The surface this nanobody came to cover on 7,8-dihydroneopterin aldolase from Propionibacterium was mostly helical, bordered by loops, and offered a mix of charged and hydrophobic side chains. Every structure and binding effect here was computed, and none was measured at the bench.

Target sequence: MAVAPESGFVVVRLSGISAIGHHGVLAHEKTNGQPFVVDISMLVAEPVSDELSQTVDYSKAARVAAGIIESAPVNLIETLAGRIAEACLGLSRVREVEVTVHKPHAPIEFRFDDVSATVHRRAS

Starting nanobody: QVQLQESGGGLVQAGGSLRLSCAASGNISSLDILGWYRQAPGKERELVASIFSNGFKEYADSVKGRFTISRDNAKNTVYLQMNSLKPEDTAVYYCAAVDFDDDDVEYVGGGRANYWGQGTQVTVSS

Here is the predicted structure of the unmutated complex.
């Protein structure tokens, strides 16, 4: 289920956060790495004033995503997306998050443009 | 600056249990991720378990169902309860912490964090 605007809320979206990561099941993926690209949509309450404290820090969200891409490898992009989503839910004011992880250089023996996984998480 | 100190390692028979503790000199509630890594001889350091500031927990597949990570913010301590230990769990176990606002990153083997402990040896005999 995609993160969608609700009355009294706004969706803040970051697209195309990229870094080199070593995620994957194959030995050469863990050794050599490859680019991963992340999109994040965050549902936050509408600001009641024009101040940074009234919204999510999207610079921190970007660092969170890049930092997790660059950290300890996991096997599945579904797992990677879940890690990024849980970290983003830890950011102030975030009610829901949707994270898509793209793996455009996945070692698949077919012509393709991209493979991706999307997770959706809500604050309890 | 946060300093991390592990304790609770030792020698244990297969099937046994140990509880590792990691005491922090700083307030752990301000850290984004706390975790346990391990490094066996001749191998790269690997993530064992992590706990996020919002309580989300992750485990390596090899330890799921056997190990439990937890934190006690009042005691400024993170724990790793290790049950049903196997000889393959033999390693030096390191406590680690991540602060996403801090660009000073320390690489130690295959792990990446802002703060690392000195490690504690766990040896599981058959």
């Amino acid at each position: 289920m995609a993160v969608a605007p609700e009355s009294g809320f706004v969706v803040v979206r970051l697209s195309g956060i990229s870094a080199i990561g070593h995620h994957g099941v194959l030995a050469h993926e863990k050794t050599n790495g490859q680019p991963f690209v992340v999109d994040i949509s965050m549902l936050v309450a509408e600001p009641v004033s024009d101040e940074l404290s009234q919204t999510v820090d999207y610079s921190k969200a970007a660092r969170v995503a890049a930092g997790i891409i660059e950290s300890a490898p996991v096997n599945l992009i579904e797992t990677l997306a879940g890690r990024i989503a849980e970290a983003c839910l830890g950011l102030s004011r975030v009610r829901e998050v949707e994270v898509t992880v793209h793996k455009p250089h996945a070692p698949i023996e077919f012509r393709f443009d991209d493979v991706s996984a999307t997770v959706h998480r809500r604050a309890s | 600056q946060v300093q991390l100190q592990e304790s609770g390692g030792g020698l244990v028979q297969a099937g046994g249990s140990l509880r590792l503790s990691c005491a922090a000199s700083g307030n752990i509630s301000s850290l984004d991720i706390l975790g346990w890594y391990r490094q066996a001889p001749g191998k790269e350091r690997e993530l064992v378990a992590s706990i996020f500031s919002n309580g989300f927990k992750e485990y390596a597949d090899s330890v799921k169902g056997r190990f439990t990570i937890s934190r006690d913010n009042a005691k400024n301590t993170v724990y790793l309860q290790m049950n049903s230990l196997k000889p393959e769990d033999t390693a030096v176990y390191y406590c680690a912490a991540v602060d996403f606002d801090d660009d000073d990153v320390e690489y130690v083997g295959g792990g990446r964090a802002n703060y690392w402990g000195q490690g504690t040896q766990v040896t599981v005999s058959s």

Residues are numbered sequentially along each chain, not by an antibody scheme. Each candidate was made from, and compared with, the best design up to that point, called the reference. Edits always refer to binder residues.

## Candidate 1: R112->D

When introduced into the starting binder, R112->D impaired predicted binding. The edit reversed a charge in CDR3, but neither version could be placed reliably on the target, so there were no contacts to explain the drop. R112 stayed.

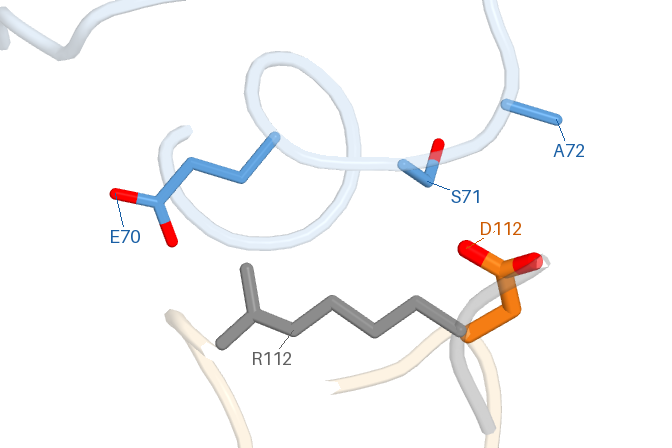
R112->D near target E70, S71 and A72, with the old side chain gray, the new one orange and target residues blue. Only one of the repeated predictions is pictured each time, with dashes for its possible hydrogen bonds; the text follows the consensus of the predictions, so the two can differ.

## Candidate 2: F52->Y

With F52->Y, predicted binding improved greatly. The complex had been poorly defined with phenylalanine at this CDR2 position, whereas Y52 settled against the target's helical residues R83, E86 and A87. Tyrosine keeps the flat ring and adds a hydroxyl, which plausibly suited this partly charged patch, although no specific hydrogen bond was identified. This became the reference.

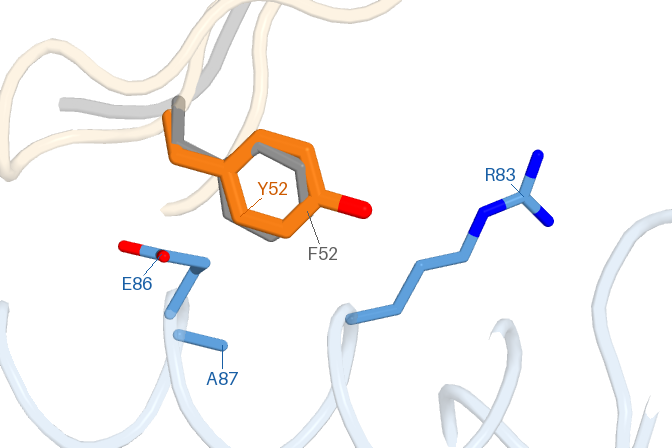
F52->Y with target R83, E86 and A87.

## Candidate 3: G110->R

The predicted effect of G110->R on affinity was beneficial. The CDR3 glycine had only grazed target A72 and P73. Arginine lay against H22 and P73 and hydrogen-bonded to H22 and the T31 backbone, while its own backbone bonded to that of A72. A long side chain tipped with hydrogen-bond donors apparently reached groups that glycine could not. R110 joined Y52 in the reference.

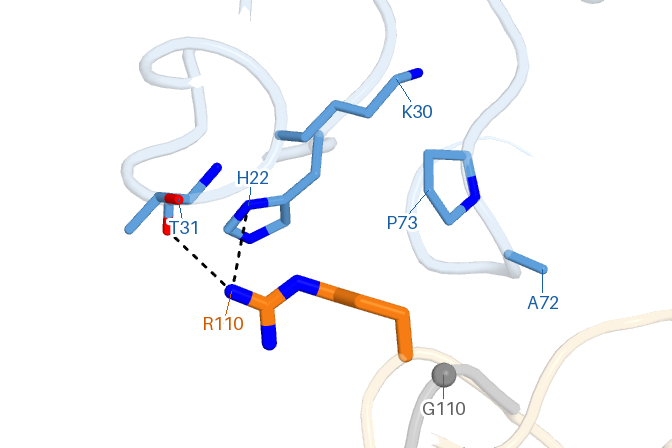
G110->R with target H22, K30, T31, A72 and P73.

## Candidate 4: F100->D

F100->D sharply weakened modelled binding. F100, in CDR3, had rested on target R63, V64, G67 and I68, with a backbone hydrogen bond to R63. With aspartate, no dependable binding mode remained. A small charged group was probably a poor cover for this largely nonpolar stretch of helix, and it was not kept.

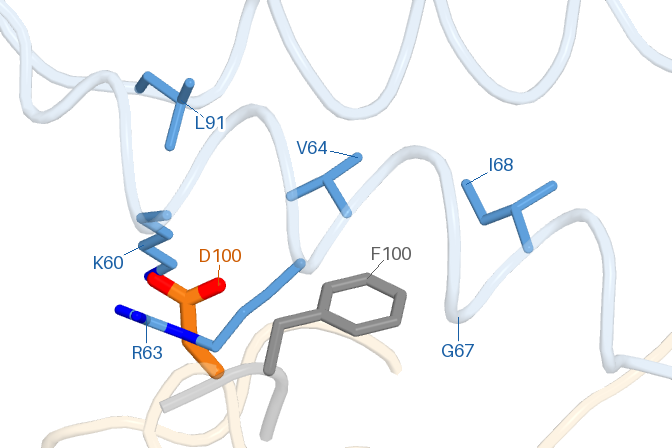
F100->D laid onto the earlier design's pose, with target K60, R63, V64, G67, I68 and L91.

## Candidate 5: Y52->D

Per the model, binding after Y52->D fell far below the reference. Aspartate traded the ring's contacts with target R83, E86 and A87 for a salt bridge to R83. Binder N54 lost its hold on E86 and L89, F56 moved from E86 to V74 and T79, and L47 met A72. The interface seemed to have shifted, and the new charge pair did not compensate. Y52 stayed.

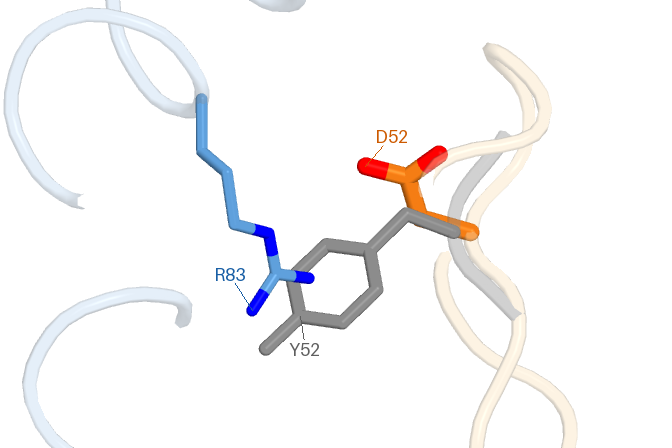
Y52->D with target R83, the old binder laid onto the new pose.

## Candidate 6: F100->Y

In this binder, F100->Y severely impaired predicted binding. Tyrosine retained target R63 and V64, including the backbone hydrogen bond, and touched K60, but lost G67 and I68. Elsewhere, binder L47 reached A72 and R110 bonded to the K30 backbone, without rescuing the result. The hydroxyl may have pushed the ring out of its nonpolar seat, so the substitution that helped at position 52 did not transfer. F100 remained.

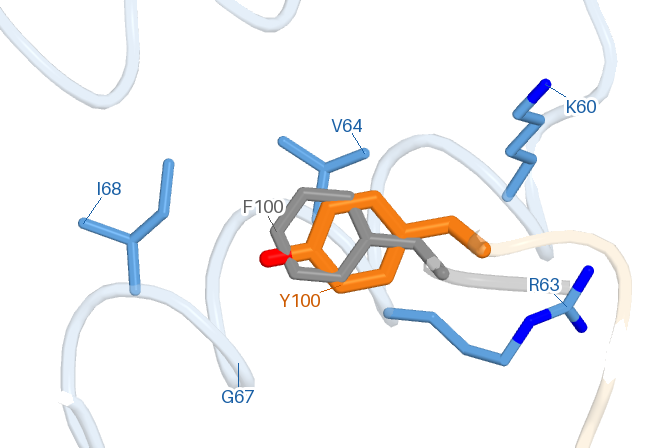
F100->Y with target K60, R63, V64, G67 and I68.

## Candidate 7: R110->K

As for R110->K, predicted binding suffered badly. Lysine kept the charge and the contact with target P73, but the hydrogen bonds to H22, T31 and A72 disappeared. That suggested the site depended on the reach and multiple donors of arginine's guanidinium group more than on charge alone. R110 was retained.

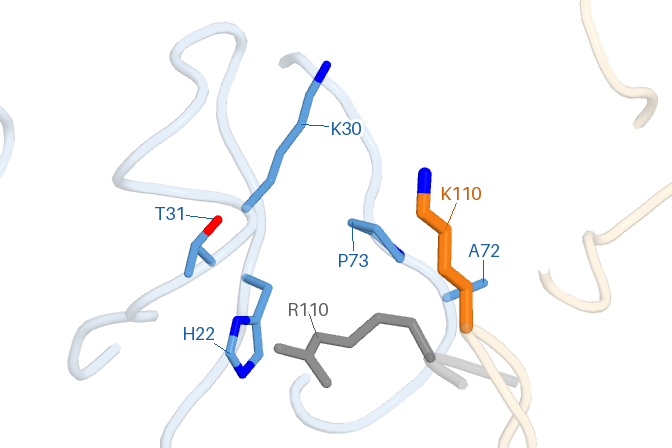
R110->K with target H22, K30, T31, A72 and P73.

## Candidate 8: D32->S

The expected effect of D32->S on affinity was strongly detrimental. D32, in CDR1, had formed a salt bridge with target K60, while the shorter, neutral serine made no lasting contact. Binder D101 also moved clear of the like-charged target D57, but any relief apparently counted for less than the lost bridge. D32 stayed.

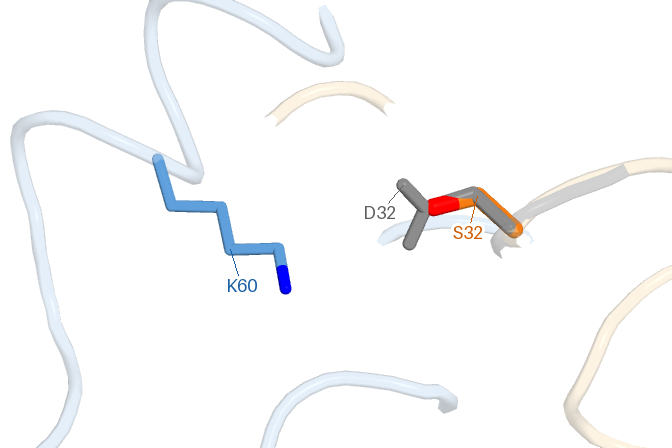
D32->S with target K60.

## Candidate 9: R112->W

R112->W greatly weakened predicted binding. In the reference, R112 lay along target G67, E70 and S71 and formed a salt bridge with E70. Tryptophan left the complex without a trustworthy arrangement, plausibly because a rigid, neutral ring could not replace a flexible partner for the glutamate. The edit was dropped.

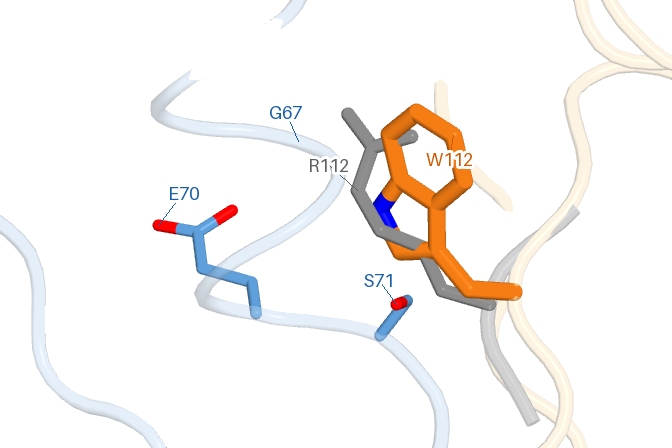
R112->W with target G67, E70 and S71.

## Candidate 10: Y52->I

The model put binding after Y52->I well below the reference. Tyrosine had covered target R83, E86 and A87, but with isoleucine the binder found no convincing placement. A branched aliphatic group has neither the flat face nor the polar tip, so hydrophobicity alone appeared insufficient. The reference was unchanged.

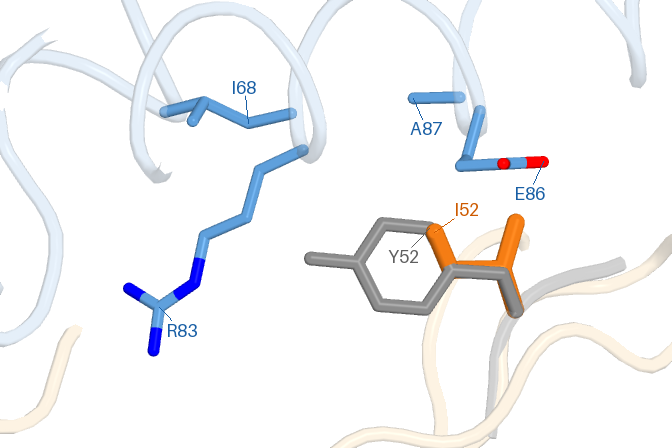
Y52->I laid onto the earlier design's pose, with target I68, R83, E86 and A87.

## Candidate 11: Y52->W

Once introduced, Y52->W heavily impaired modelled binding. The tyrosine's seat on target R83, E86 and A87 gave way to an uncertain complex. Since phenylalanine had also fared poorly, the site probably needed tyrosine's particular size and hydroxyl, beyond just an aromatic ring. Y52 was kept.

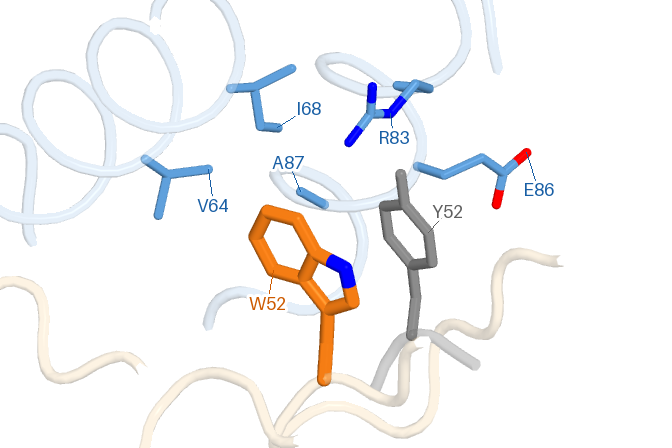
Y52->W with target V64, I68, R83, E86 and A87.

## Candidate 12: Y107->H

With Y107->H, predicted binding suffered greatly. Y107, in CDR3, had only brushed target E70, yet with histidine the binder could no longer be positioned with confidence. So small a contact did not explain so large a loss, and a role in shaping the loop was only a possibility. Y107 stayed.

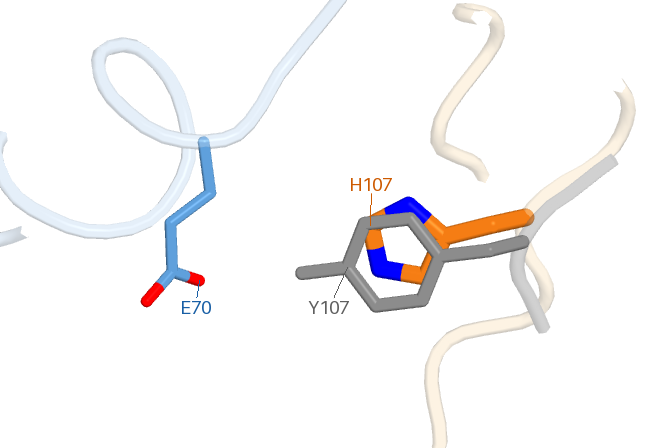
Y107->H with target E70.

## Candidate 13: D101->E

The computed effect of D101->E on affinity was very unfavorable. Both acids at this CDR3 position lay against target K60, formed salt bridges with K60 and R63, and sat near D57. The differences were elsewhere: binder F100 lost its packing against R63, and N54 lost L89. The extra methylene may have nudged the binder out of register while preserving the charge pairs. D101 remained.

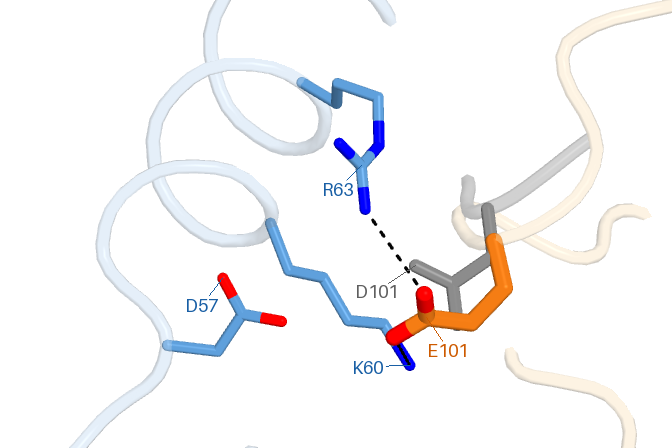
D101->E with target D57, K60 and R63.

## Candidate 14: R112->Y

R112->Y weakened predicted binding by a wide margin. Arginine's contacts with target G67, E70 and S71 were replaced by no clear binding mode. Like tryptophan and aspartate, tyrosine could not offer E70 a positive charge, the simplest explanation consistent with all of them. R112 was retained.

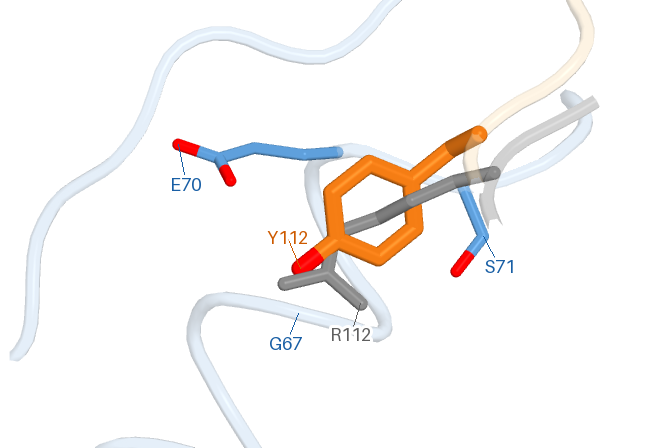
R112->Y with target G67, E70 and S71.

## Candidate 15: Y107->R

Per the model, binding after Y107->R moved downward. Where tyrosine had made glancing contact with target E70, arginine formed a salt bridge and a hydrogen bond to its backbone, and binder R110 gained a bond to the K30 backbone. These gains did not account for the decline. As with histidine, something tyrosine contributed to the loop may have been lost, and Y107 stayed.

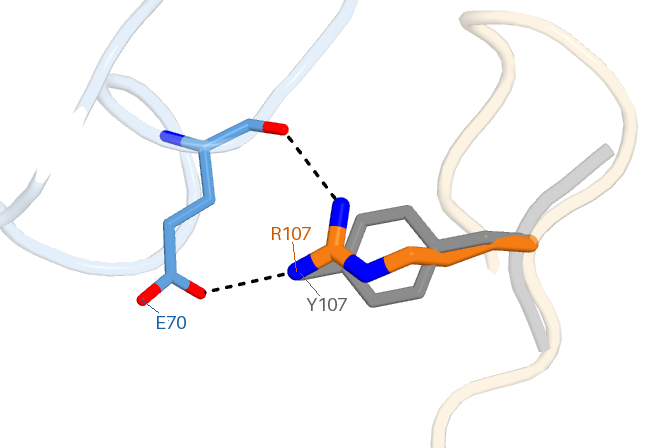
Y107->R with target E70.

## Candidate 16: L31->F

Introducing L31->F improved predicted binding. Neither side chain at this CDR1 position made a persistent contact with the target, so the interface offered no direct explanation. The larger ring might have steadied the loop carrying binder D32. F31 was carried into the reference alongside Y52 and R110.

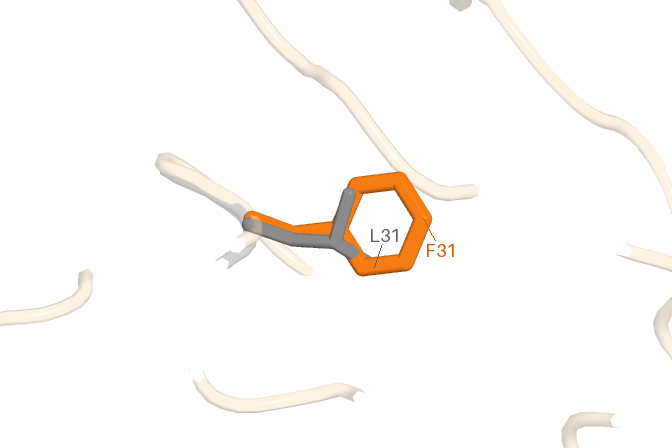
L31->F, with no target residue close enough to be drawn.

## Candidate 17: F56->L

In the case of F56->L, modelled binding suffered severely. Leucine still touched target E86, as the CDR2 phenylalanine had, but binder Y52 lost R83 and E86, and N54 lost L89. The ring therefore seemed to brace its neighbors as well as making its own contact. F56 was kept.

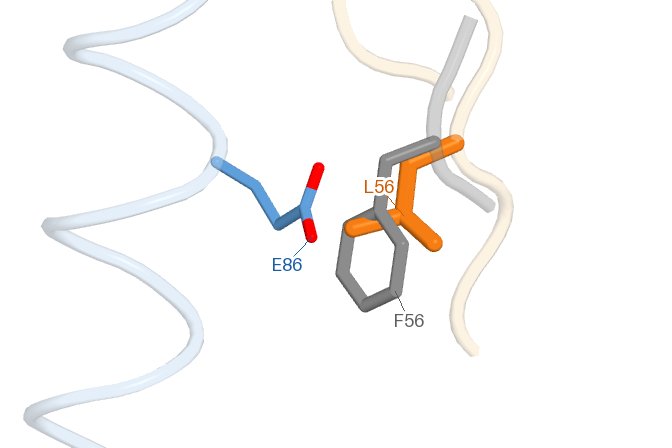
F56->L with target E86.

## Candidate 18: D32->N

The predicted effect of D32->N on affinity was detrimental. Asparagine has nearly the shape of aspartate but no charge, and the salt bridge with target K60 dwindled to a faint touch. Together with the serine result, this pointed to the negative charge as the useful feature. D32 stayed.

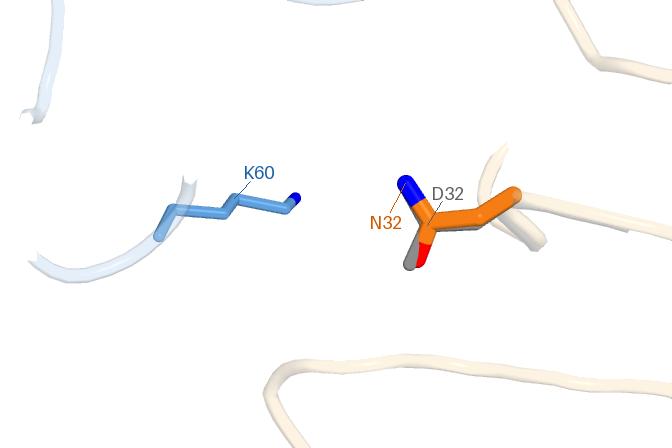
D32->N with target K60.

## The best design and what the target wants

Candidate 16 was the best overall, carrying L31->F/F52->Y/G110->R. Its predicted binding was far better than the start's, and its modelled interface was well defined.

Final nanobody: QVQLQESGGGLVQAGGSLRLSCAASGNISSFDILGWYRQAPGKERELVASIYSNGFKEYADSVKGRFTISRDNAKNTVYLQMNSLKPEDTAVYYCAAVDFDDDDVEYVGRGRANYWGQGTQVTVSS

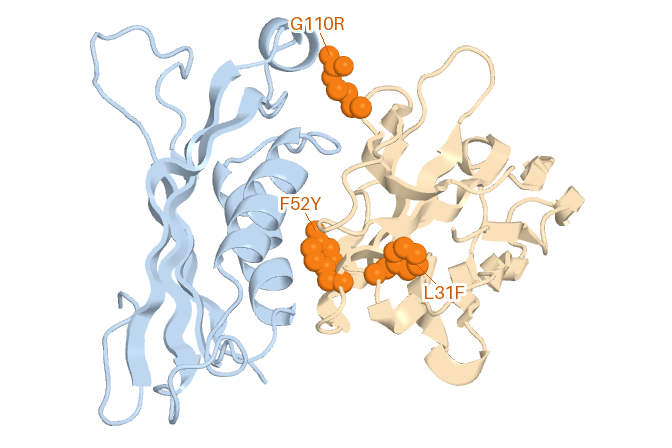
The whole final complex, with the target pale blue, the binder pale orange and side chains that differ from the start as orange spheres.

Along the target helix running from K60 to S71, the predictions favored matching each patch in turn: aspartates at binder positions 32 and 101 for the basic end at K60 and R63, phenylalanine at 100 over V64, G67 and I68, and arginine at 112 for E70. They also favored arginine at 110, hydrogen-bonding to target H22 and the backbone of K30, T31 and A72.

On the helix bearing target R83, E86 and A87, they favored tyrosine at binder position 52, supported by phenylalanine at 56. Binder N54 bonded to E86 and touched L89, and E58 paired with R83, although neither was varied. Binder F31 and Y107 were preferred for reasons the contacts left open.

The predictions argued against removing the charge at binder positions 32 or 112, adding polarity at 100, or giving up a ring for a salt bridge, as at 52 and 107. They also warned against trusting conservative swaps, since R110->K, D101->E and F100->Y each cost a great deal of modelled binding.